Interviewer: How does a small protein grip a site that combines exposed strand backbone, charged side chains and greasy aromatic rings? The target is a plasmid stabilization system protein from Salinisphaera sp.

Target: MQAAKLKPYPWKRLWRTFAAGTVVQIEFLRAARAEAREQAAYYQEIEAGLDECFIDELDRILALLSAYPAIGQRIAEDVRRLDLTGFPHAVVYRLEQGRLLILAISHHRRRPGYWRGRLSN

Starting minibinder: SEEELDEAVVALMATIFKLILREGPEDLEEAFERRVERFNVPGAPVSFIFDREKGMLYLRIKDGADAVSILRRLRQELLKELAQ

Computed backbone of the complex, before any changes:
Amino acid sequence: MQAAKLKPYPWKRLWRTFAAGTVVQIEFLRAARAEAREQAAYYQEIEAGLDECFIDELDRILALLSAYPAIGQRIAEDVRRLDLTGFPHAVVYRLEQGRLLILAISHHRRRPGYWRGRLSN
Amino acid sequence: SEEELDEAVVALMATIFKLILREGPEDLEEAFERRVERFNVPGAPVSFIFDREKGMLYLRIKDGADAVSILRRLRQELLKELAQ
Repeated sequence: MQAAKLKPYPWKRLWRTFAAGTVVQIEFLRAARAEAREQAAYYQEIEAGLDECFIDELDRILALLSAYPAIGQRIAEDVRRLDLTGFPHAVVYRLEQGRLLILAISHHRRRPGYWRGRLSN
Repeated sequence: SEEELDEAVVALMATIFKLILREGPEDLEEAFERRVERFNVPGAPVSFIFDREKGMLYLRIKDGADAVSILRRLRQELLKELAQ
């Protein structure tokens, strides 16, 4: 049997090194942050814990976007969307130099493009 | 060198993290474990042990193995998948 050496690497340190090298800054428009809060409140009223599931999924999508900002489907010149899994919402965002601006947490029953008025601000 | 080894590990794990995040799993640690276990073929000169309780990844490196070269090849295979 050949001798072997074990080299240890803390998993959270590996994750932090990855995040520090690849993450773009995420900012929310006020209207988008309000939508996130309103949707979480709605889910809390429906079922205890459902708001936590919604927030967890939104956090997962935001982490994905900060690491891989071009992953969302382009829906206008500089605007992309990425759907949440298990919830009828999409994160609608604009890629900007040095940041990712969240325009909307759009429920798919909303009028398509209702967030376009937020682009001129 | 030890520095080259650490760099190769960090680069491989970063590629794994990108693939995991694109897939969107419910449990990042479980998805990470599944990814590294794919490299653990019998007789492999470098193998991976993920201890979820301690949050530790261990590389088991056989004497004489060119671990840096092996890790870089594994990363290249994952980069092909990421490009899909």

Designer: It needs both backbone hydrogen bonds and side-chain packing. Initially, the binder's second strand pairs with target K5, K7 and Y9, while its first two helices cover target W11, L14, W15 and F18. All structures and outcomes here are computed, not measured.

Interviewer: Each step mutates the best design so far, the parent. First comes R34K+L57F+D63P. R34 has no steady contact, while L57 and D63 bond to the backbone of target Y9 and A3. Is the binder less sticky?

Designer: Yes, it is predicted to be, and no reliable pose emerges. Proline lacks an amide hydrogen and restricts the backbone, which might disturb pairing.

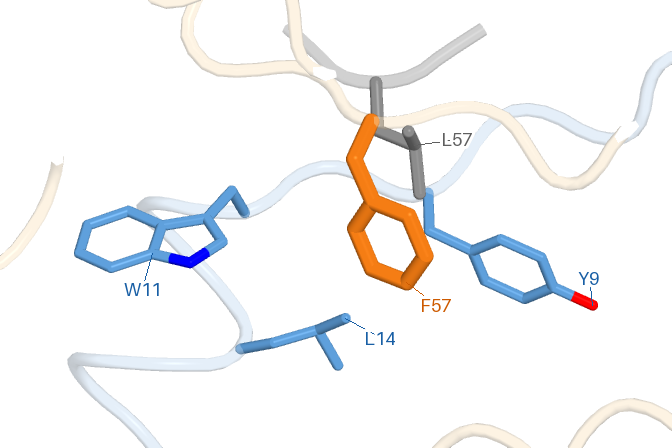
L57F beside target Y9, W11 and L14, with the old side chain gray, the new orange and target residues blue. Here and below, any dashes link polar atoms that lie close in one sampled model; the discussion ignores those that don't recur across predictions.

Interviewer: In V9I+F17M+E29A, V9 touches target Y9, E29 touches W11, and F17 lies against W11, L14, W15 and F18. Is the association less stable?

Designer: Yes, in the model, and the pose is uncertain. Trimming two side chains around target W11 may cost packing.

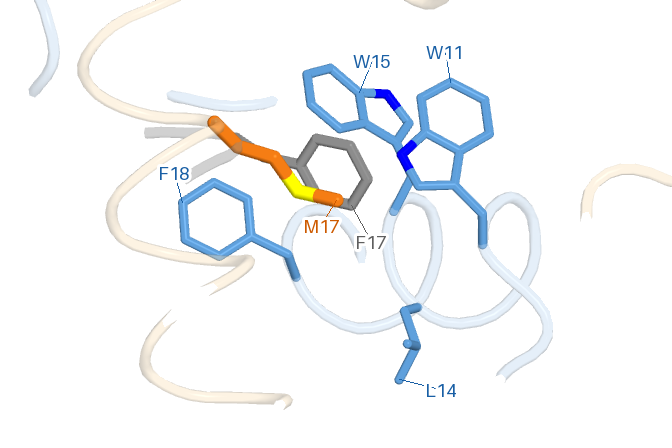
F17M with target W11, L14, W15 and F18.

Interviewer: E2I+F17H+K62A changes that ring again, plus E2, salt-bridged to target K7, and K62, touching Q2. Upgrade or downgrade?

Designer: A predicted downgrade, without a dependable pose. Isoleucine cannot form the salt bridge, and histidine may be too polar for its surroundings.

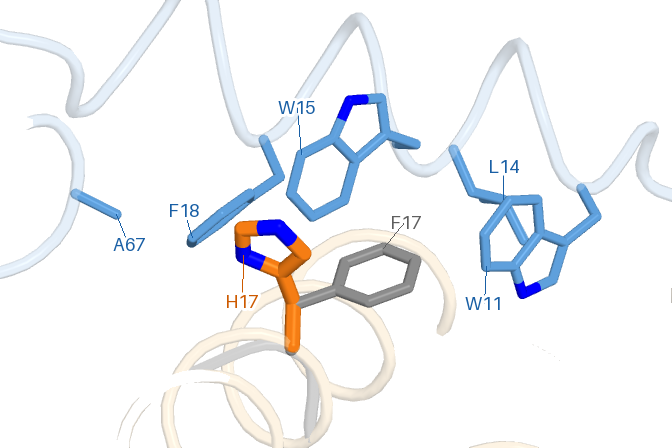
F17H overlaid on the parent's pose, near target W11, L14, W15 and F18.

Interviewer: L5 rests on target K7, L59 bonds to K7's backbone and touches Y9, and I61 bonds to K5's backbone. How does L5Y+L59I+I61D rank?

Designer: Its predicted binding is about equivalent, so the parent stays. Binder Y5 adds contact with target Y9, while D63 loses A3. Both mutated strand positions keep their bonds, which use only backbone atoms.

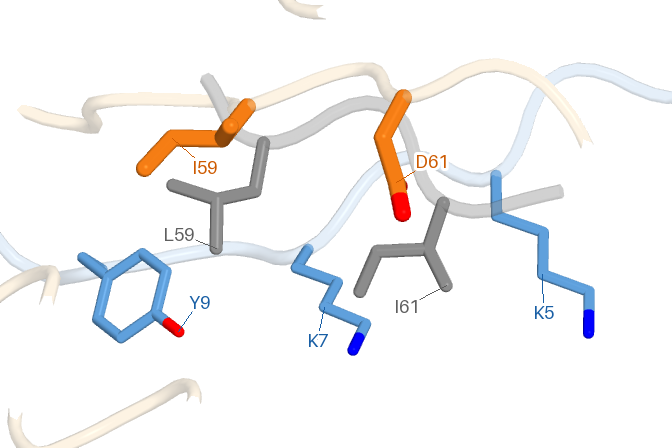
L59I+I61D with target K5, K7 and Y9.

Interviewer: F50 touches target W11, and L57 and L59 pair with the target strand. Does F50M+L57K+L59D hold on more tightly?

Designer: No, its modelled grip loosens, leaving no clear pose. Charges replacing leucines probably undermine the packing that supports the strand.

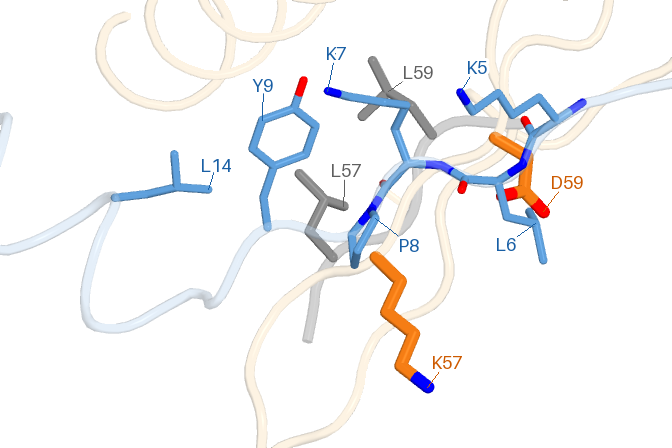
L57K+L59D overlaid on the parent's pose, near target K7, P8 and Y9.

Interviewer: P25 has no steady contact, while F32 and F50 both meet target W11. Does P25N+F32Y+F50V improve affinity?

Designer: No, predicted affinity drops, and placement is unreliable. A smaller residue and an added hydroxyl may spoil the tryptophan's pocket.

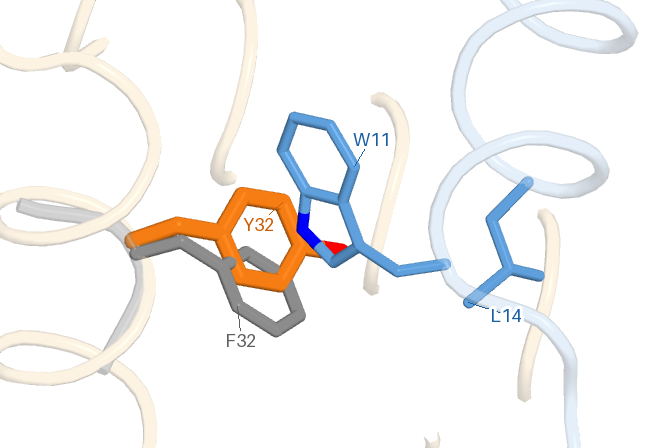
F32Y overlaid on the parent's pose, near target W11 and L14.

Interviewer: In T15I+D63E+R72Y, only D63 has a steady contact, with target A3. Less sticky?

Designer: No, it is predicted to be stickier, and becomes the parent. E63 keeps the backbone bond but loses the packing, and binder E2 gains a salt bridge to target K5. I15 and Y72 make no steady contacts, so the gain is largely unexplained.

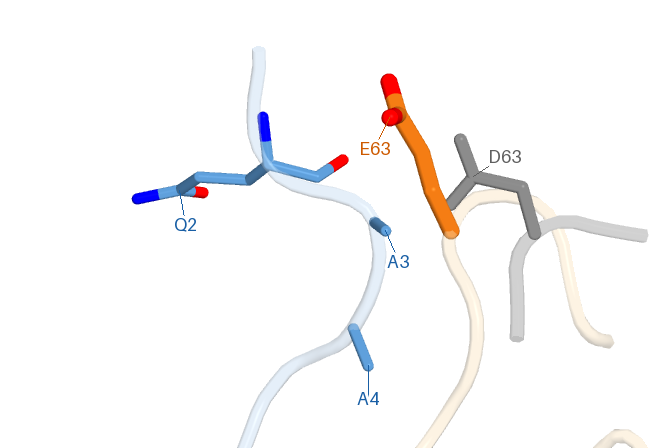
D63E with target Q2, A3 and A4.

Interviewer: L5R+L59G+E63M alters residues contacting target K7, Y9 and A3. Does the association become less stable?

Designer: Yes, computed stability falls, with no trustworthy pose. Glycine may loosen the strand, and arginine could repel target K7.

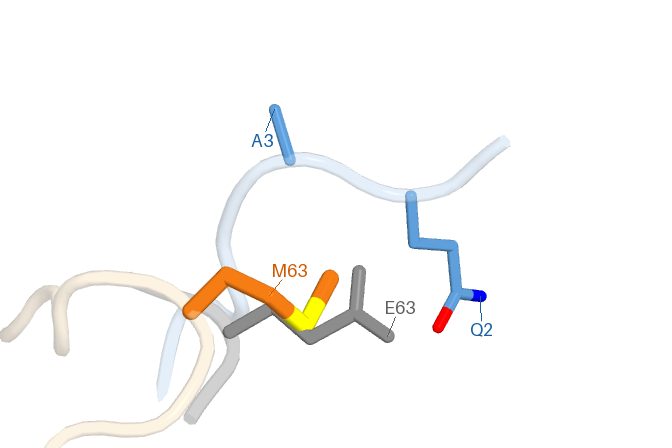
E63M overlaid on the parent's pose, near target Q2 and A3.

Interviewer: F17L+E26L+E29Y changes two neighbours of target W11, plus E26, a loop residue without steady contacts. Upgrade or downgrade?

Designer: A large predicted downgrade, with no settled pose. Packing around W11 may be upset, though no mutation can be singled out.

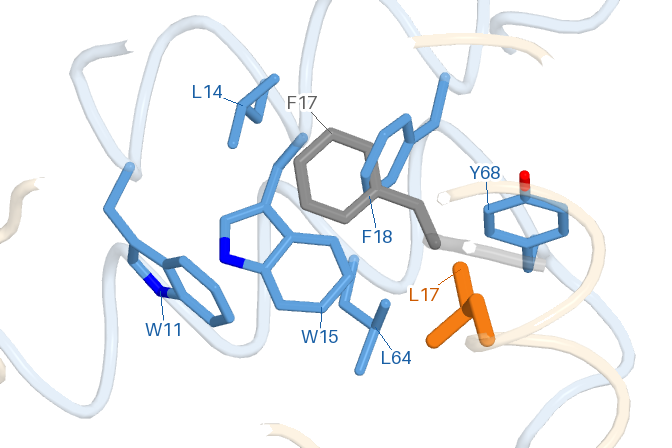
F17L with target W11, L14, W15 and F18.

Interviewer: L5 touches target K7, M56 covers P8, Y9 and P10, and L59 touches Y9. Which binds more strongly, L5I+M56F+L59Y or the parent?

Designer: The parent, by a wide computed margin. The variant has no convincing pose; perhaps two rigid rings crowd the paired strands.

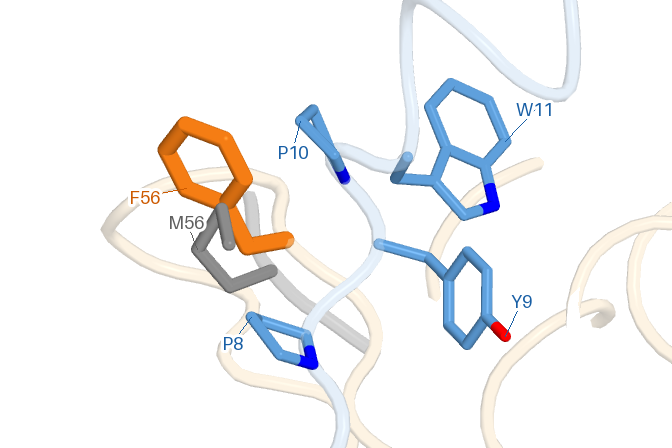
M56F overlaid on the parent's pose, near target P8, Y9 and P10.

Interviewer: L21 meets target W15, F18 and L64, F32 meets W11, and L59 meets Y9. Does L21Q+F32K+L59Y hold tighter?

Designer: No, its predicted grip is far looser and its position unclear. Lysine plausibly replaces a nonpolar ring poorly, and tyrosine again may crowd the strand.

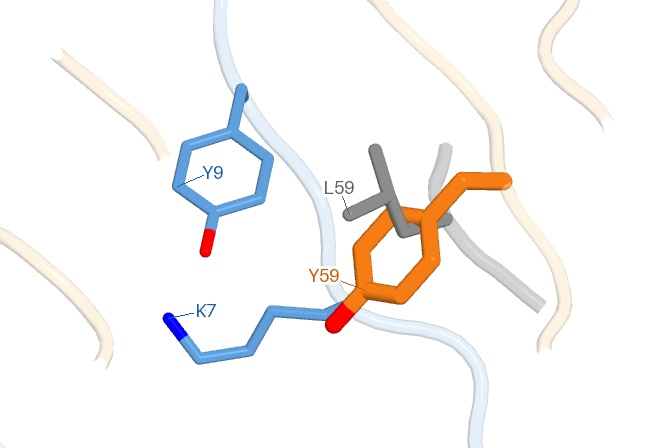
L59Y overlaid on the parent's pose, near target K7 and Y9.

Interviewer: L5F+L59S+E63A revisits the contacts with target K7, Y9 and A3. Does affinity improve?

Designer: No, predicted affinity drops sharply, without a firm pose. Serine may be too small and polar to pack against Y9.

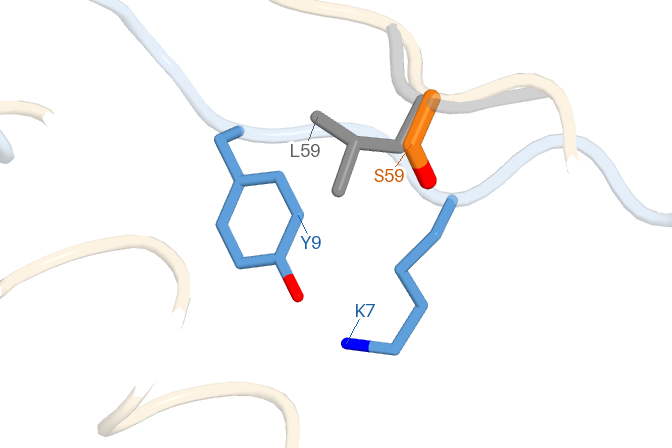
L59S overlaid on the parent's pose, near target K7 and Y9.

Interviewer: A14 grazes target F18, F32 touches W11, and L57 pairs with Y9. Is A14W+F32L+L57M less sticky?

Designer: Yes, in the prediction, and its pose is doubtful. All three stay hydrophobic, so shape may be the problem.

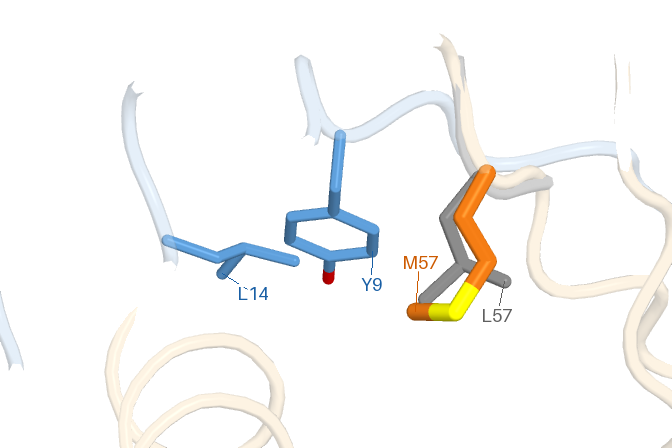
L57M overlaid on the parent's pose, near target Y9 and L14.

Interviewer: L57E+Y58F+L59V rewrites the strand along target L6 through Y9, where Y58 touches L6 and P8. Is the association less stable?

Designer: Yes, far less in the model, with no reliable placement. I suspect the glutamate, which brings charge to a hydrophobic position.

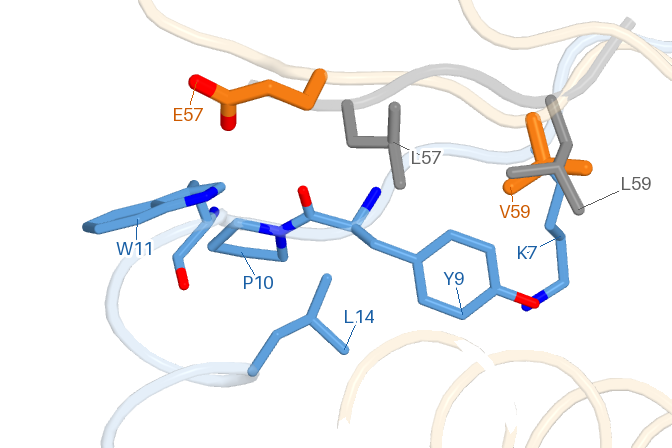
L57E+L59V overlaid on the parent's pose, near target K7, Y9 and L14.

Interviewer: A14 skims target F18, E37 has no steady partner, and E63 bonds to A3. Is A14K+E37K+E63D an upgrade?

Designer: A predicted downgrade, with an unresolved pose. Aspartate 63 formed that bond originally, so the lysines seem likelier causes on this positively charged target.

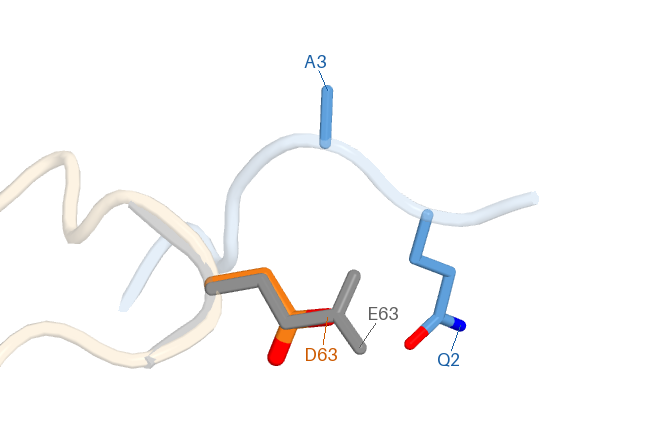
E63D overlaid on the parent's pose, near target Q2 and A3.

Interviewer: L5 touches target K7, while F17 and F50 both meet W11. How does L5W+F17V+F50I rank?

Designer: The parent is expected to bind more strongly. The variant lacks a credible pose, perhaps because losing both rings leaves gaps.

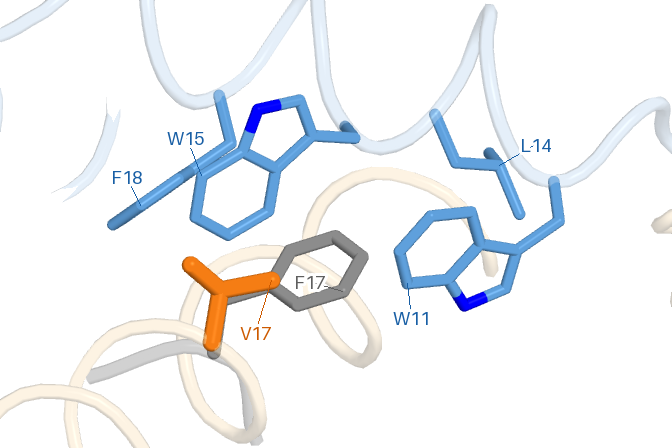
F17V overlaid on the parent's pose, near target W11, L14, W15 and F18.

Interviewer: E26 has no steady contact, E29 touches target W11, and R60 touches A4 and L6. Does E26L+E29M+R60N hold tighter?

Designer: Its modelled grip stays similar, so the parent remains. M29 keeps W11, binder L28 joins it, and N60 retains only L6. Gains and losses may cancel.

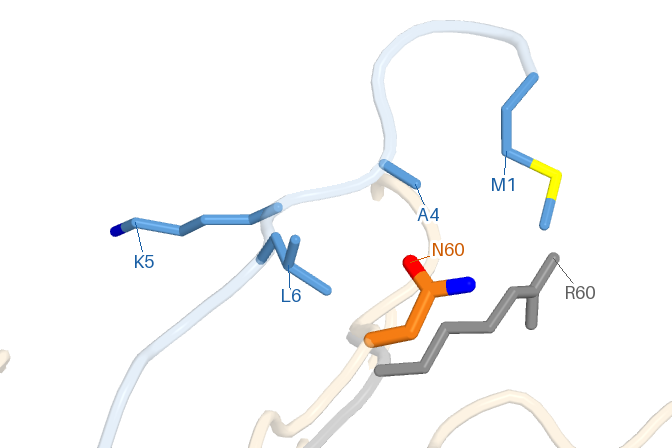
R60N with target A4, K5 and L6.

Interviewer: F17, K18 and L21 all touch target F18; F17 also meets W11, L14 and W15, and L21 meets W15 and L64. Does F17L+K18Y+L21E improve affinity?

Designer: Yes, predicted affinity rises greatly, making this the parent. The pose shifts. L17 keeps target W15 and F18, Y18 lies against L64 and Y68, and E21 hydrogen-bonds to Y68. Binder E7 gains a salt bridge to target R74, A11 reaches I71, and M13 reaches W11.

Engaging this additional surface probably explains the gain. F17L also appeared in a much poorer variant, so its companions matter.

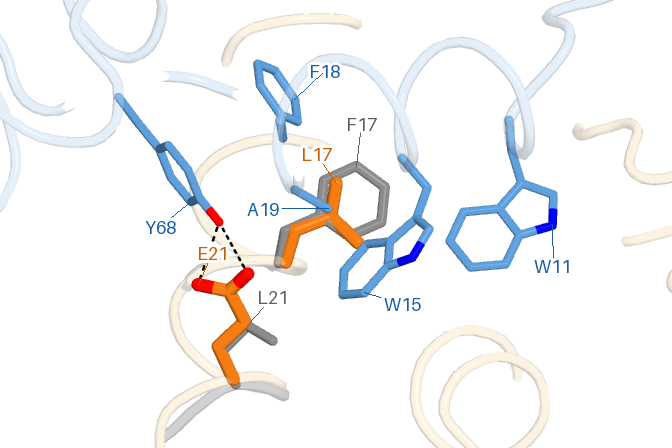
F17L+L21E near target W15, F18 and Y68, with the old binder laid onto the new pose.

Interviewer: Now D6 touches and hydrogen-bonds to target Y9, I15 meets L64 and I71, and L17 meets W15 and F18. Is D6R+I15L+L17Y less sticky?

Designer: No, it is predicted to be stickier, and is kept. R6 retains only the packing on Y9, L15 keeps I71, and Y17 extends to A19 and Y68. Binder E29 and F32 gain target W15, and L79 bonds to R60, while A14 loses Y68 and I71. The ring may bridge two aromatic patches, though its effect is not isolated.

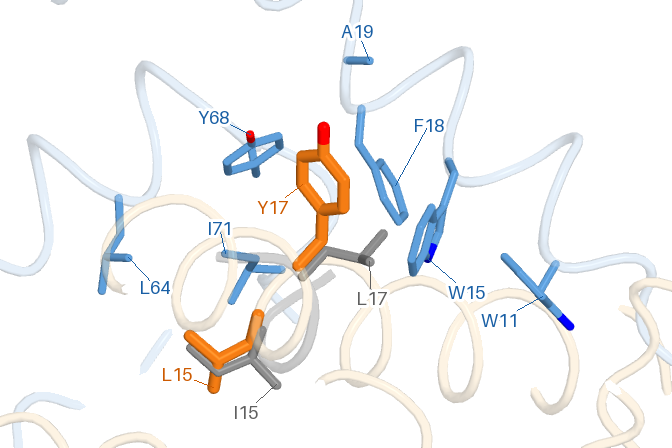
I15L+L17Y with target W15, F18, A19, Y68 and I71.

Interviewer: Which design is best overall?

Designer: That one, with a confident modelled interface and far better predicted binding than the start. It carries D6R+T15L+F17Y+K18Y+L21E+D63E+R72Y.

Final sequence: SEEELREAVVALMALIYYLIEREGPEDLEEAFERRVERFNVPGAPVSFIFDREKGMLYLRIKEGADAVSILYRLRQELLKELAQ

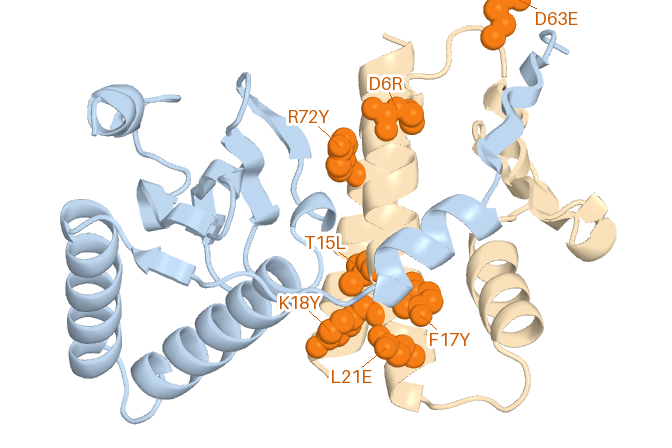
The final complex, target pale blue and binder pale orange, with side chains differing from the start as orange spheres.

Interviewer: What does this target want?

Designer: The predictions favor backbone pairing from binder 55, 57, 59, 61 and 63 to target W11, Y9, K7, K5 and A3. Leucine suits 57, leucine or isoleucine suits 59, and phenylalanines at 32 and 50 meet target W15 and W11.

On the binder's first helix, they favor tyrosines at 17 and 18 against the target's aromatic surface, glutamate at 21 for Y68, and acids at 2, 3 and 7 facing K7 and R74. They disfavor variants with charge at 57, tiny, polar or aromatic residues at 59, or replacements for F32 and F50. Because mutations came in threes, these preferences remain inferences.